Nanobody variants against an actinomycete MoaD/ThiS family protein

The nanobody covers a surface made of an exposed β-strand, the loops at either end of it and one face of a neighbouring helix. This surface belongs to the target, a MoaD/ThiS family protein from Actinomycetes. Every structure and outcome described here is a computational prediction, not a measurement.

Target sequence: MSKTVLMRYFAGIADTAGISQETVELSPDATVADLANTLSALHGEQFRLNLAVCALISSGRRLQDDDPLLDGAEIDALPPFAGG

Starting nanobody: EVQLVESGGGLVEAGGSLRLSCVASGLTYRIILMAWFRQVPGQEREFVSHINVKSGSTYYADSVKGRFTISRDNAKNAMYLQMNELKPDDTAVYYCAAHLARRGPGDDLTVKLFWGQGTQVTVSS

The two are predicted to dock like this:
């Protein structure tokens, strides 16, 4: 009925989240955008803005907003090179 | 444990209105987001609407935008879906869903998804 992903946060996005990793249970049809909405509801508006500029990487591939999520996916949130 | 109980479904003529309720109980978790989904037998469950519990921000699927309104009563841990201008295509079982957060063992944070049992909405022509 549901699926679970492991989020791992790096650099400044970990500071904004207040943790380095977490597990998130989602509906079976959830996309990357749905995950981002759930995380933003959990962590607040500043996190939402910071997450929006991160690359989301799973199994060596960069994820797009409309990509489906696989049960058991491990997703790294990496901030952009430009720093900022 | 955690339970979500929907109510307010029924039979209504096209153009009519219904108001669905979802009440959360047994909370050992913090509610962060509540949502409505619907499902027609033989089809995938379809997103209808969600509400961010803290901010109050709402979002709607295009098929219901302008006709449905999601709202929440923070004091009662209740969520509502006001459904106006109902069409036969709105016929489905409507499910309440919620994302809840808690600290797990070792100070890990987890977000779990809970579903209600569903309430039938039937719109006749």
């Amino acid at each position: 009925m549901s699926k679970t992903v492991l989020m791992r946060y790096f650099a400044g996005i970990a500071d904004t989240a207040g943790i380095s990793q977490e597990t998130v249970e989602l509906s079976p049809d959830a996309t990357v955008a749905d995950l981002a909405n759930t995380l933003s509801a959990l962590h607040g508006e500043q996190f939402r803005l910071n997450l929006a500029v991160c690359a989301l990487i799973s199994s060596g591939r960069r994820l797009q907003d409309d990509d489906p999520l696989l049960d058991g996916a491990e997703i790294d949130a990496l901030p952009p090179f430009a720093g900022g | 444990e955690v339970q979500l109980v929907e109510s307010g479904g029924g039979l209504v003529e096209a153009g009519g209105s219904l108001r669905l309720s979802c009440v959360a109980s047994g909370l050992t978790y913090r509610i962060i987001l509540m949502a409505w989904f619907r499902q027609v037998p033989g089809q995938e469950r379809e997103f209808v609407s969600h509400i961010n519990v803290k901010s109050g921000s709402t979002y709607y699927a295009d098929s219901v935008k302008g006709r449905f309104t999601i709202s929440r009563d923070n004091a009662k841990n209740a969520m509502y879906l006001q459904m106006n201008e109902l069409k036969p295509d709105d016929t489905a079982v409507y499910y309440c869903a919620a994302h809840l957060a808690r600290r797990g063992p070792g100070d890990d944070l987890t977000v779990k998804l809970f579903w209600g049992q569903g309430t039938q909405v039937t719109v006749s022509s």

Residues are numbered sequentially along each chain, not by an antibody scheme. In the starting model, binder V111 in CDR3 pairs its backbone with target T23 and E25 on the strand, flanked by binder L109 and L113. Binder I32, L33, H50 and N52, from CDR1 and CDR2, lie against the target helix around N37, A41 and L42. Each step changes the nanobody and is compared with the parent, the best design up to that point.

Step 1. With D108→T/V111→L in CDR3, the modelled interface deteriorates. In the parent, binder D108 has no lasting contact, while V111 pairs with the target strand and rests against V24 and L42. The variant has no reliable placement on the target, so neither change can be singled out, and the starting design remains the parent.

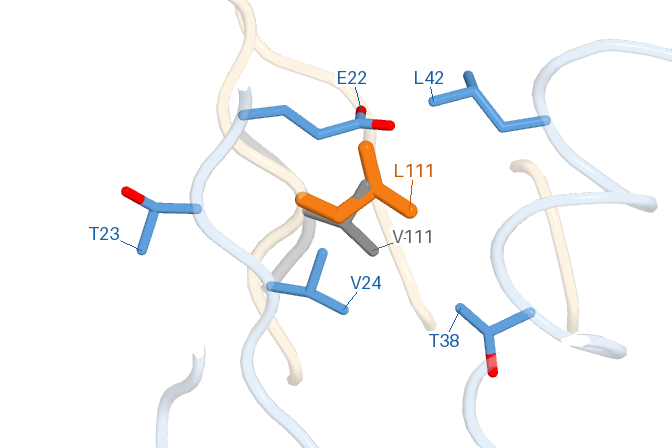
Binder V111→L among target T23, V24, T38 and L42, with the old side chain in gray, the new one in orange and target residues in blue. Here and below, any dashes link polar atoms that lie close in one sampled model; only those that persist from model to model count as bonds in the text.

Step 2. The CDR1 change I32→L makes the modelled interface deteriorate and is dropped. Binder I32 sits against A41 and L42 of the target helix, whereas the leucine variant cannot be positioned with confidence. The two side chains have the same size and similar hydrophobicity, which suggests that the β-branched shape of isoleucine matters here.

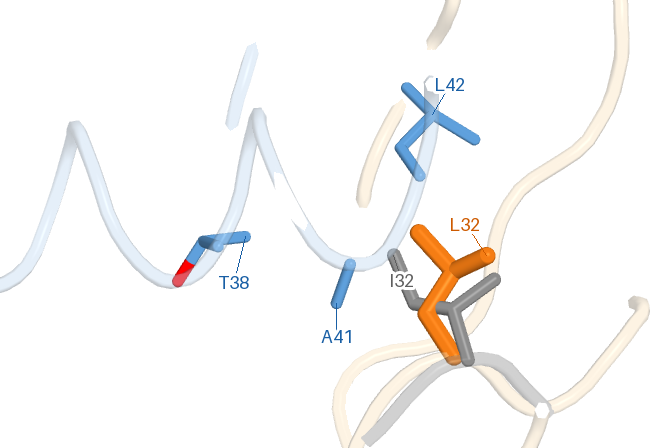
Binder I32→L, laid onto the parent's pose, beside target T38, A41 and L42.

Step 3. D108→T/L109→N improves the modelled interface greatly and becomes the parent. Binder T108 leans on target Q21, where aspartate had no stable partner. L109 lay against target I19 and L42; N109 gives up L42 but keeps I19, hydrogen-bonds to E22 and pairs its backbone with Q21 and T23. Nearby, binder D107 gains hydrogen bonds to target S20, although framework E44 comes close to the like charge of target D29. The longer run of backbone pairing probably explains the gain, which belongs to the two changes jointly.

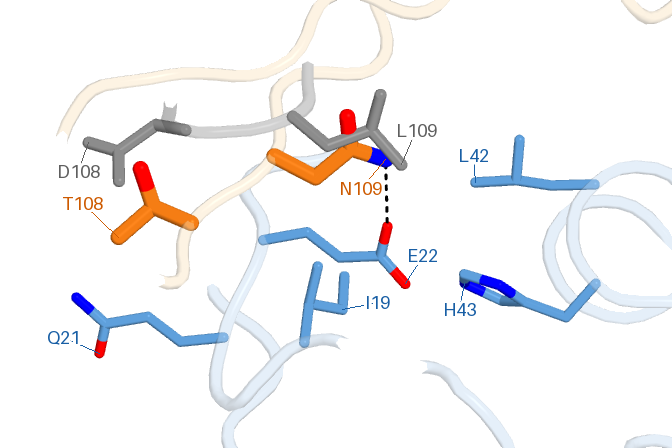
Binder D108→T/L109→N with target I19, Q21, E22 and L42.

Step 4. After A101→L in CDR3, the modelled interface deteriorates sharply, and the parent is kept. Binder A101 only grazes target L42, and the larger leucine finds no consistent contact. Binder D107 also loses its backbone pairing with target S20, so the added bulk may disturb this parent's loop.

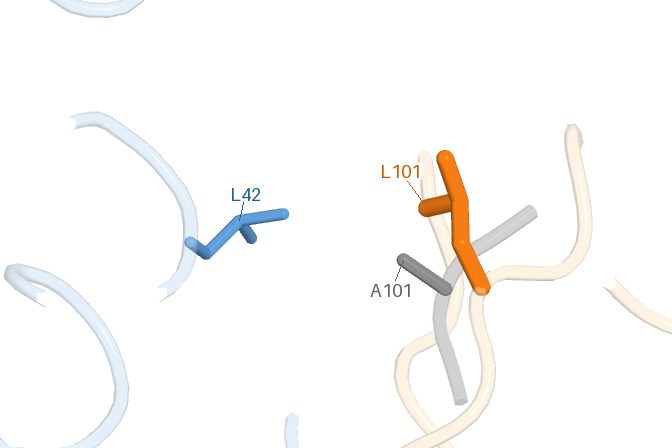
Binder A101→L near target L42.

Step 5. T110→I improves the modelled interface and is carried forward. Both the old and the new binder residue merely brush target T23, so the contacts do not explain the gain. Isoleucine keeps the β-branching that suits an extended backbone and replaces a hydroxyl with a nonpolar group, which might help the loop itself.

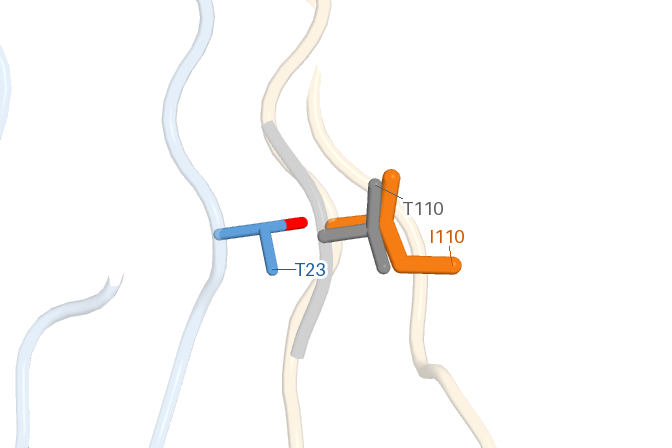
Binder T110→I beside target T23.

Step 6. For A101→L/V111→L, the modelled interface deteriorates, and the pair is not kept. Both binder leucines rest on target L42, and L111 retains the pairing with T23 and E25 and the contact with V24. However, binder D107 loses its backbone pairing with target S20, and binder L113 leaves target S27. The extra nonpolar contact apparently does not make up for losses at both ends of the strand.

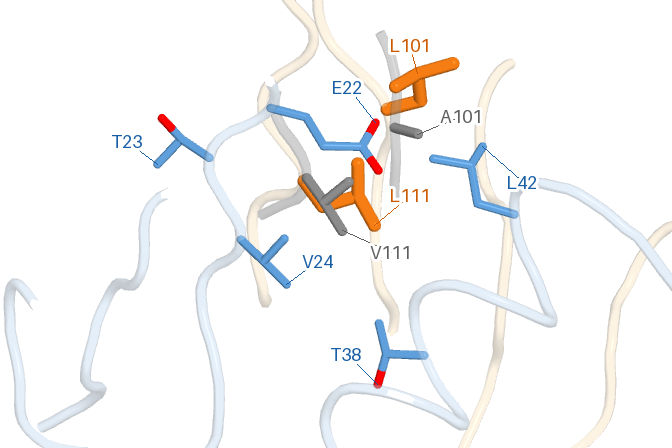
Binder A101→L/V111→L with target T23, V24, T38 and L42.

Step 7. A101→L alone, now on the parent carrying I110, causes a large deterioration of the modelled interface and is discarded. Binder L101 reaches target L42, which alanine hardly did, but binder D107 loses most of its hydrogen bonding to target S20. The weakening at S20 recurs from steps 4 and 6, and the milder result in step 6 suggests that L111 partly offsets the cost.

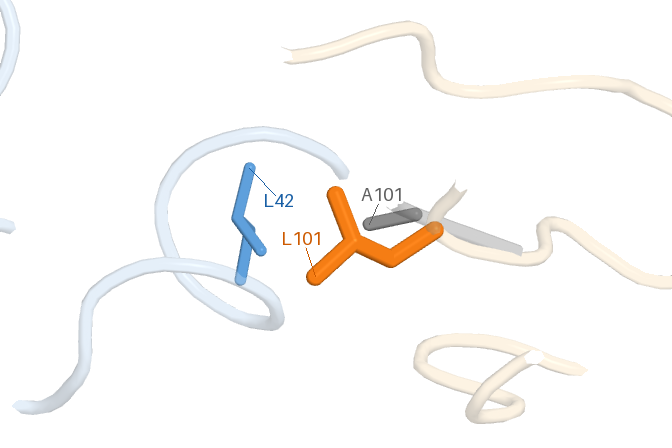
Binder A101→L next to target L42.

Step 8. With R30→Y/L113→K, the modelled interface deteriorates severely and the parent stands. Binder R30 in CDR1 only skims target L42, whereas L113 lies along target E25, L26 and S27 and hydrogen-bonds to E25 through its backbone. The variant yields no trustworthy pose. Placing a charge in leucine's position is a plausible cause, but the tyrosine may contribute.

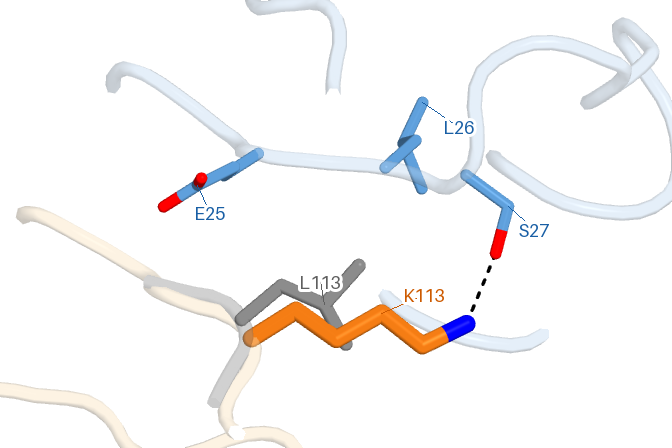
Binder L113→K alongside target E25, L26 and S27.

Step 9. R30→E/N109→V/I110→T/V111→I makes the modelled interface deteriorate greatly, and none of it is retained. No dependable pose emerges. Binder V109 lacks the amide with which N109 can hydrogen-bond to target E22, T110 undoes step 5, I111 adds bulk by target V24, and E30 reverses a charge at the rim. Their separate effects are unknown.

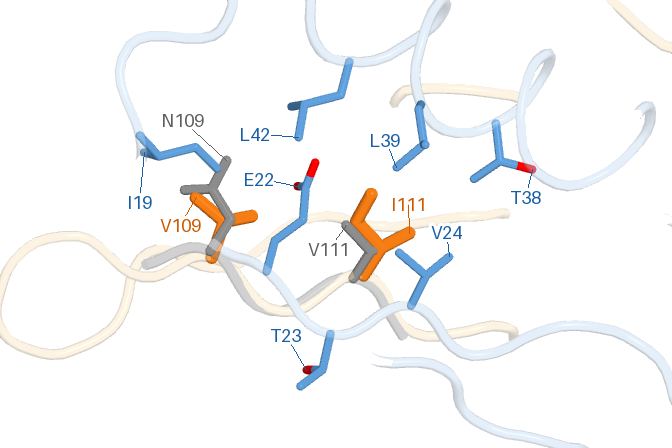
Binder N109→V/V111→I with target I19, E22, T23, V24 and L42.

Step 10. On introducing L113→N, the modelled interface deteriorates markedly, so leucine stays. The variant cannot be placed reliably. Asparagine could in principle make the same backbone hydrogen bond to target E25, so the loss more likely reflects the nonpolar side chain that covered E25, L26 and S27. This reading also fits the lysine of step 8.

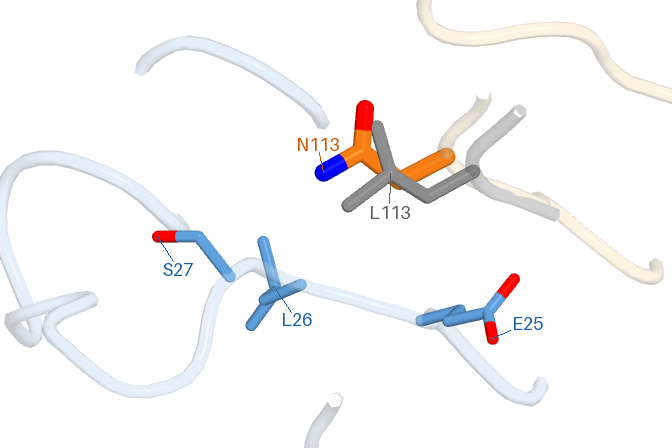
Binder L113→N alongside target E25, L26 and S27.

Step 11. L33→R/R102→E/N109→H/K112→R brings a large deterioration of the modelled interface and is set aside. Binder R33 trades leucine's contact with target A41 for a hydrogen bond to T38, R112 settles against target E25, and position 102 stays without a regular partner. Binder H109 still hydrogen-bonds to target E22 and pairs with T23, but no longer with Q21, and binder D107 loses most of its bonds to target S20. The pairing seems to fray at this end, though no one change can be blamed.

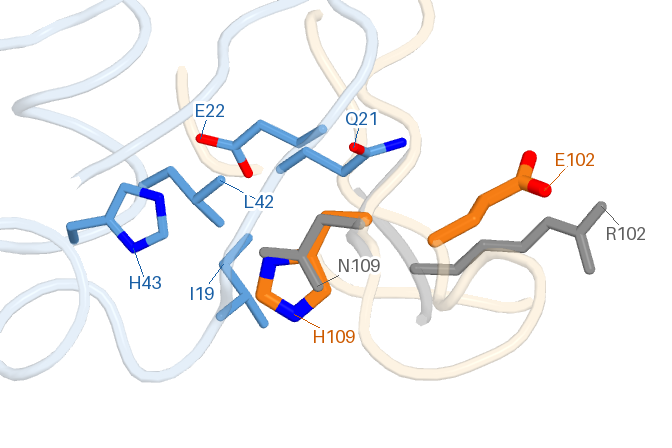
Binder R102→E/N109→H with target I19, Q21, E22 and L42.

Step 12. With V111→T, the modelled interface deteriorates strongly and valine is kept. Binder T111 preserves the pairing with target T23 and E25 and the contact with V24; the only loss is a hydrogen bond from the binder D107 backbone to target S20. The contacts thus say little about so large an effect. Threonine resembles valine in shape, so the likely cost is a hydroxyl in the nonpolar site near target V24 and L42.

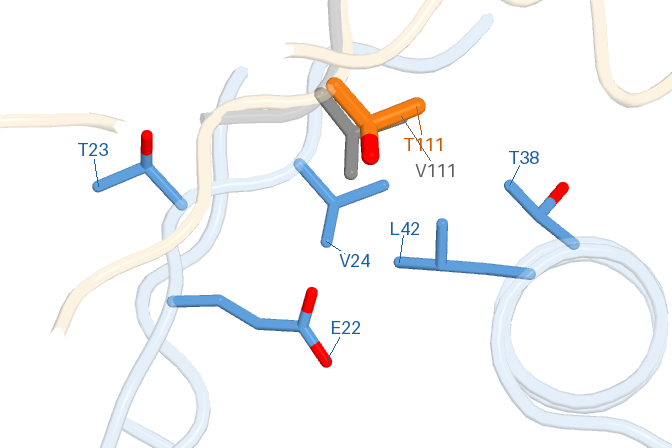
Binder V111→T among target T23, V24, T38 and L42.

Step 13. Under R103→Q/T108→D/V111→D/K112→G, the modelled interface deteriorates drastically, leaving the parent in place. The variant has no credible pose. Binder R103 and K112 had only marginal contacts, with target G18 and I19 and with E25 respectively, while T108 rested on target Q21. Aspartate at 111 would put a charge against target V24, and glycine could loosen the paired strand, but neither is tested alone.

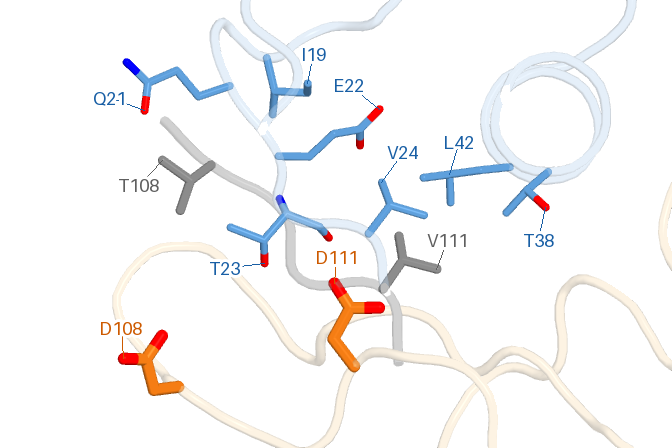
Binder T108→D/V111→D, laid onto the parent's pose, with target Q21, T23, V24 and L42.

Step 14. The modelled interface deteriorates with D107→W, which is not adopted. Binder D107 nestles against target I19 and S20 and hydrogen-bonds to S20 through both backbone and side chain. Tryptophan loses these bonds and makes only glancing contact from G18 to Q21. This target loop appears to suit a small hydrogen-bond acceptor better than a large aromatic ring.

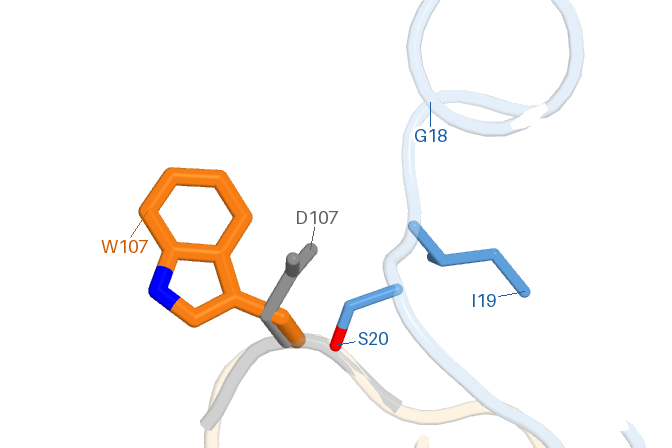
Binder D107→W against target G18, I19 and S20.

Step 15. Y29→S/A101→L/V111→L/K112→R improves the modelled interface and gives the new parent. Binder R112 lies against target E25 and forms a salt bridge with it, where lysine scarcely reached. L111 adds contact with target L42, while S29 and L101, like their predecessors, contribute no lasting contact. Framework E44 and R45 engage target D29 and binder H50 meets A41, as binder N52, H99 and L113 lose packing against A41, T38 and S27 respectively. This time L101 leaves the bonds to target S20 intact. The salt bridge is an attractive explanation, but the gain can only be assigned to the set.

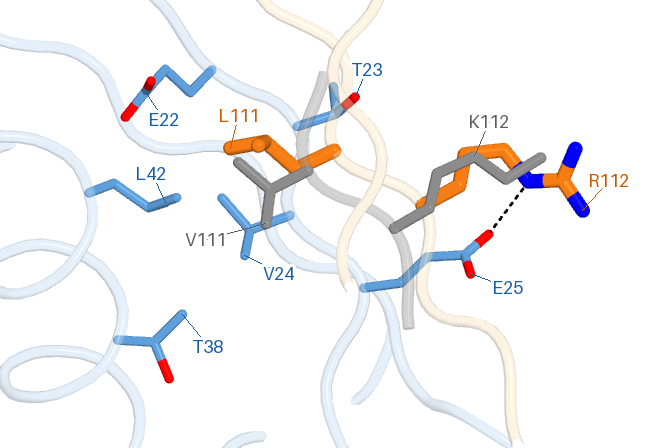
Binder V111→L/K112→R with target T23, V24, E25 and L42.

Step 16. The reversion L111→V leaves the modelled interface essentially unchanged, and the parent keeps leucine. Binder V111 makes the same backbone pairing with target T23 and E25 and the same contacts with V24 and L42. Either aliphatic residue therefore seems adequate here, and the gain in step 15 probably does not depend on L111.

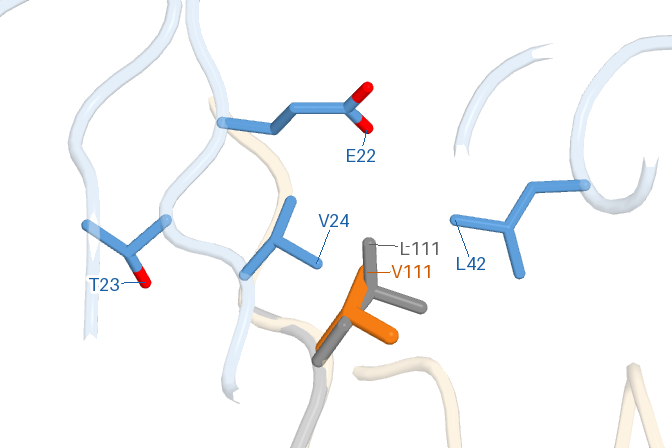
Binder L111→V among target T23, V24 and L42.

Step 17. With N109→F/L111→M, the modelled interface deteriorates steeply and the parent is retained. The variant finds no convincing position on the target. Phenylalanine at binder 109 cannot hydrogen-bond to target E22 through its side chain, and methionine brings a longer, more flexible chain to target V24 and L42. Either or both could be responsible.

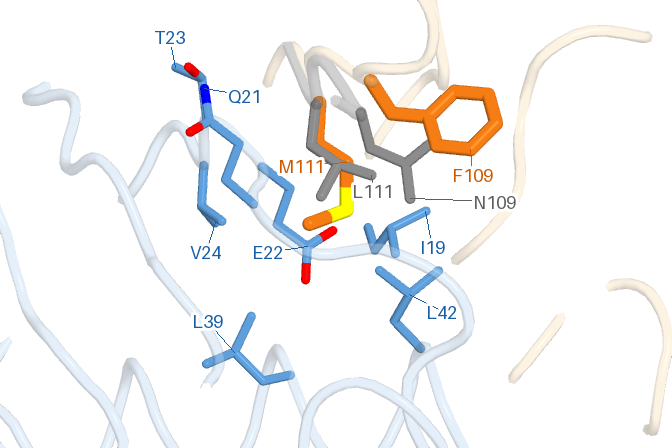
Binder N109→F/L111→M with target I19, E22, V24 and L42.

The best design overall is that of step 15, carrying Y29→S/A101→L/D108→T/L109→N/T110→I/V111→L/K112→R. Its modelled interface is confidently predicted and greatly improved over the start.

Final nanobody: EVQLVESGGGLVEAGGSLRLSCVASGLTSRIILMAWFRQVPGQEREFVSHINVKSGSTYYADSVKGRFTISRDNAKNAMYLQMNELKPDDTAVYYCAAHLLRRGPGDTNILRLFWGQGTQVTVSS

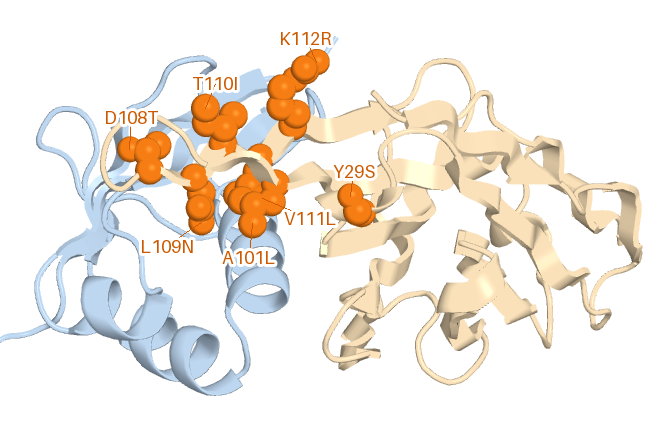
The whole final complex, with the target in pale blue, the binder in pale orange and side chains that differ from the start as orange spheres.

Against this target, the predictions favor a CDR3 that runs alongside S20 to E25, with binder positions 107, 109, 111 and 113 supplying backbone hydrogen bonds. Near target S20, Q21 and E22 they favor compact polar side chains: aspartate at 107 and the pair T108 and N109. Isoleucine is preferred to threonine at 110, and valine or leucine suits 111, facing target V24 and L42. Leucine at 113 covers target E25 and L26, and arginine at 112 offers E25 a salt bridge, although its own benefit is not isolated. On the target helix, binder I32 rests on L42, with L33, H50 and N52 around A41.

The predictions disfavor polar side chains at binder 111 and 113, tryptophan at 107 and leucine at 32. Leucine at 101 is unfavorable alone and appears in an improved design only alongside other changes. More generally, they argue against gaining a local contact at the expense of the hydrogen bonds to target S20.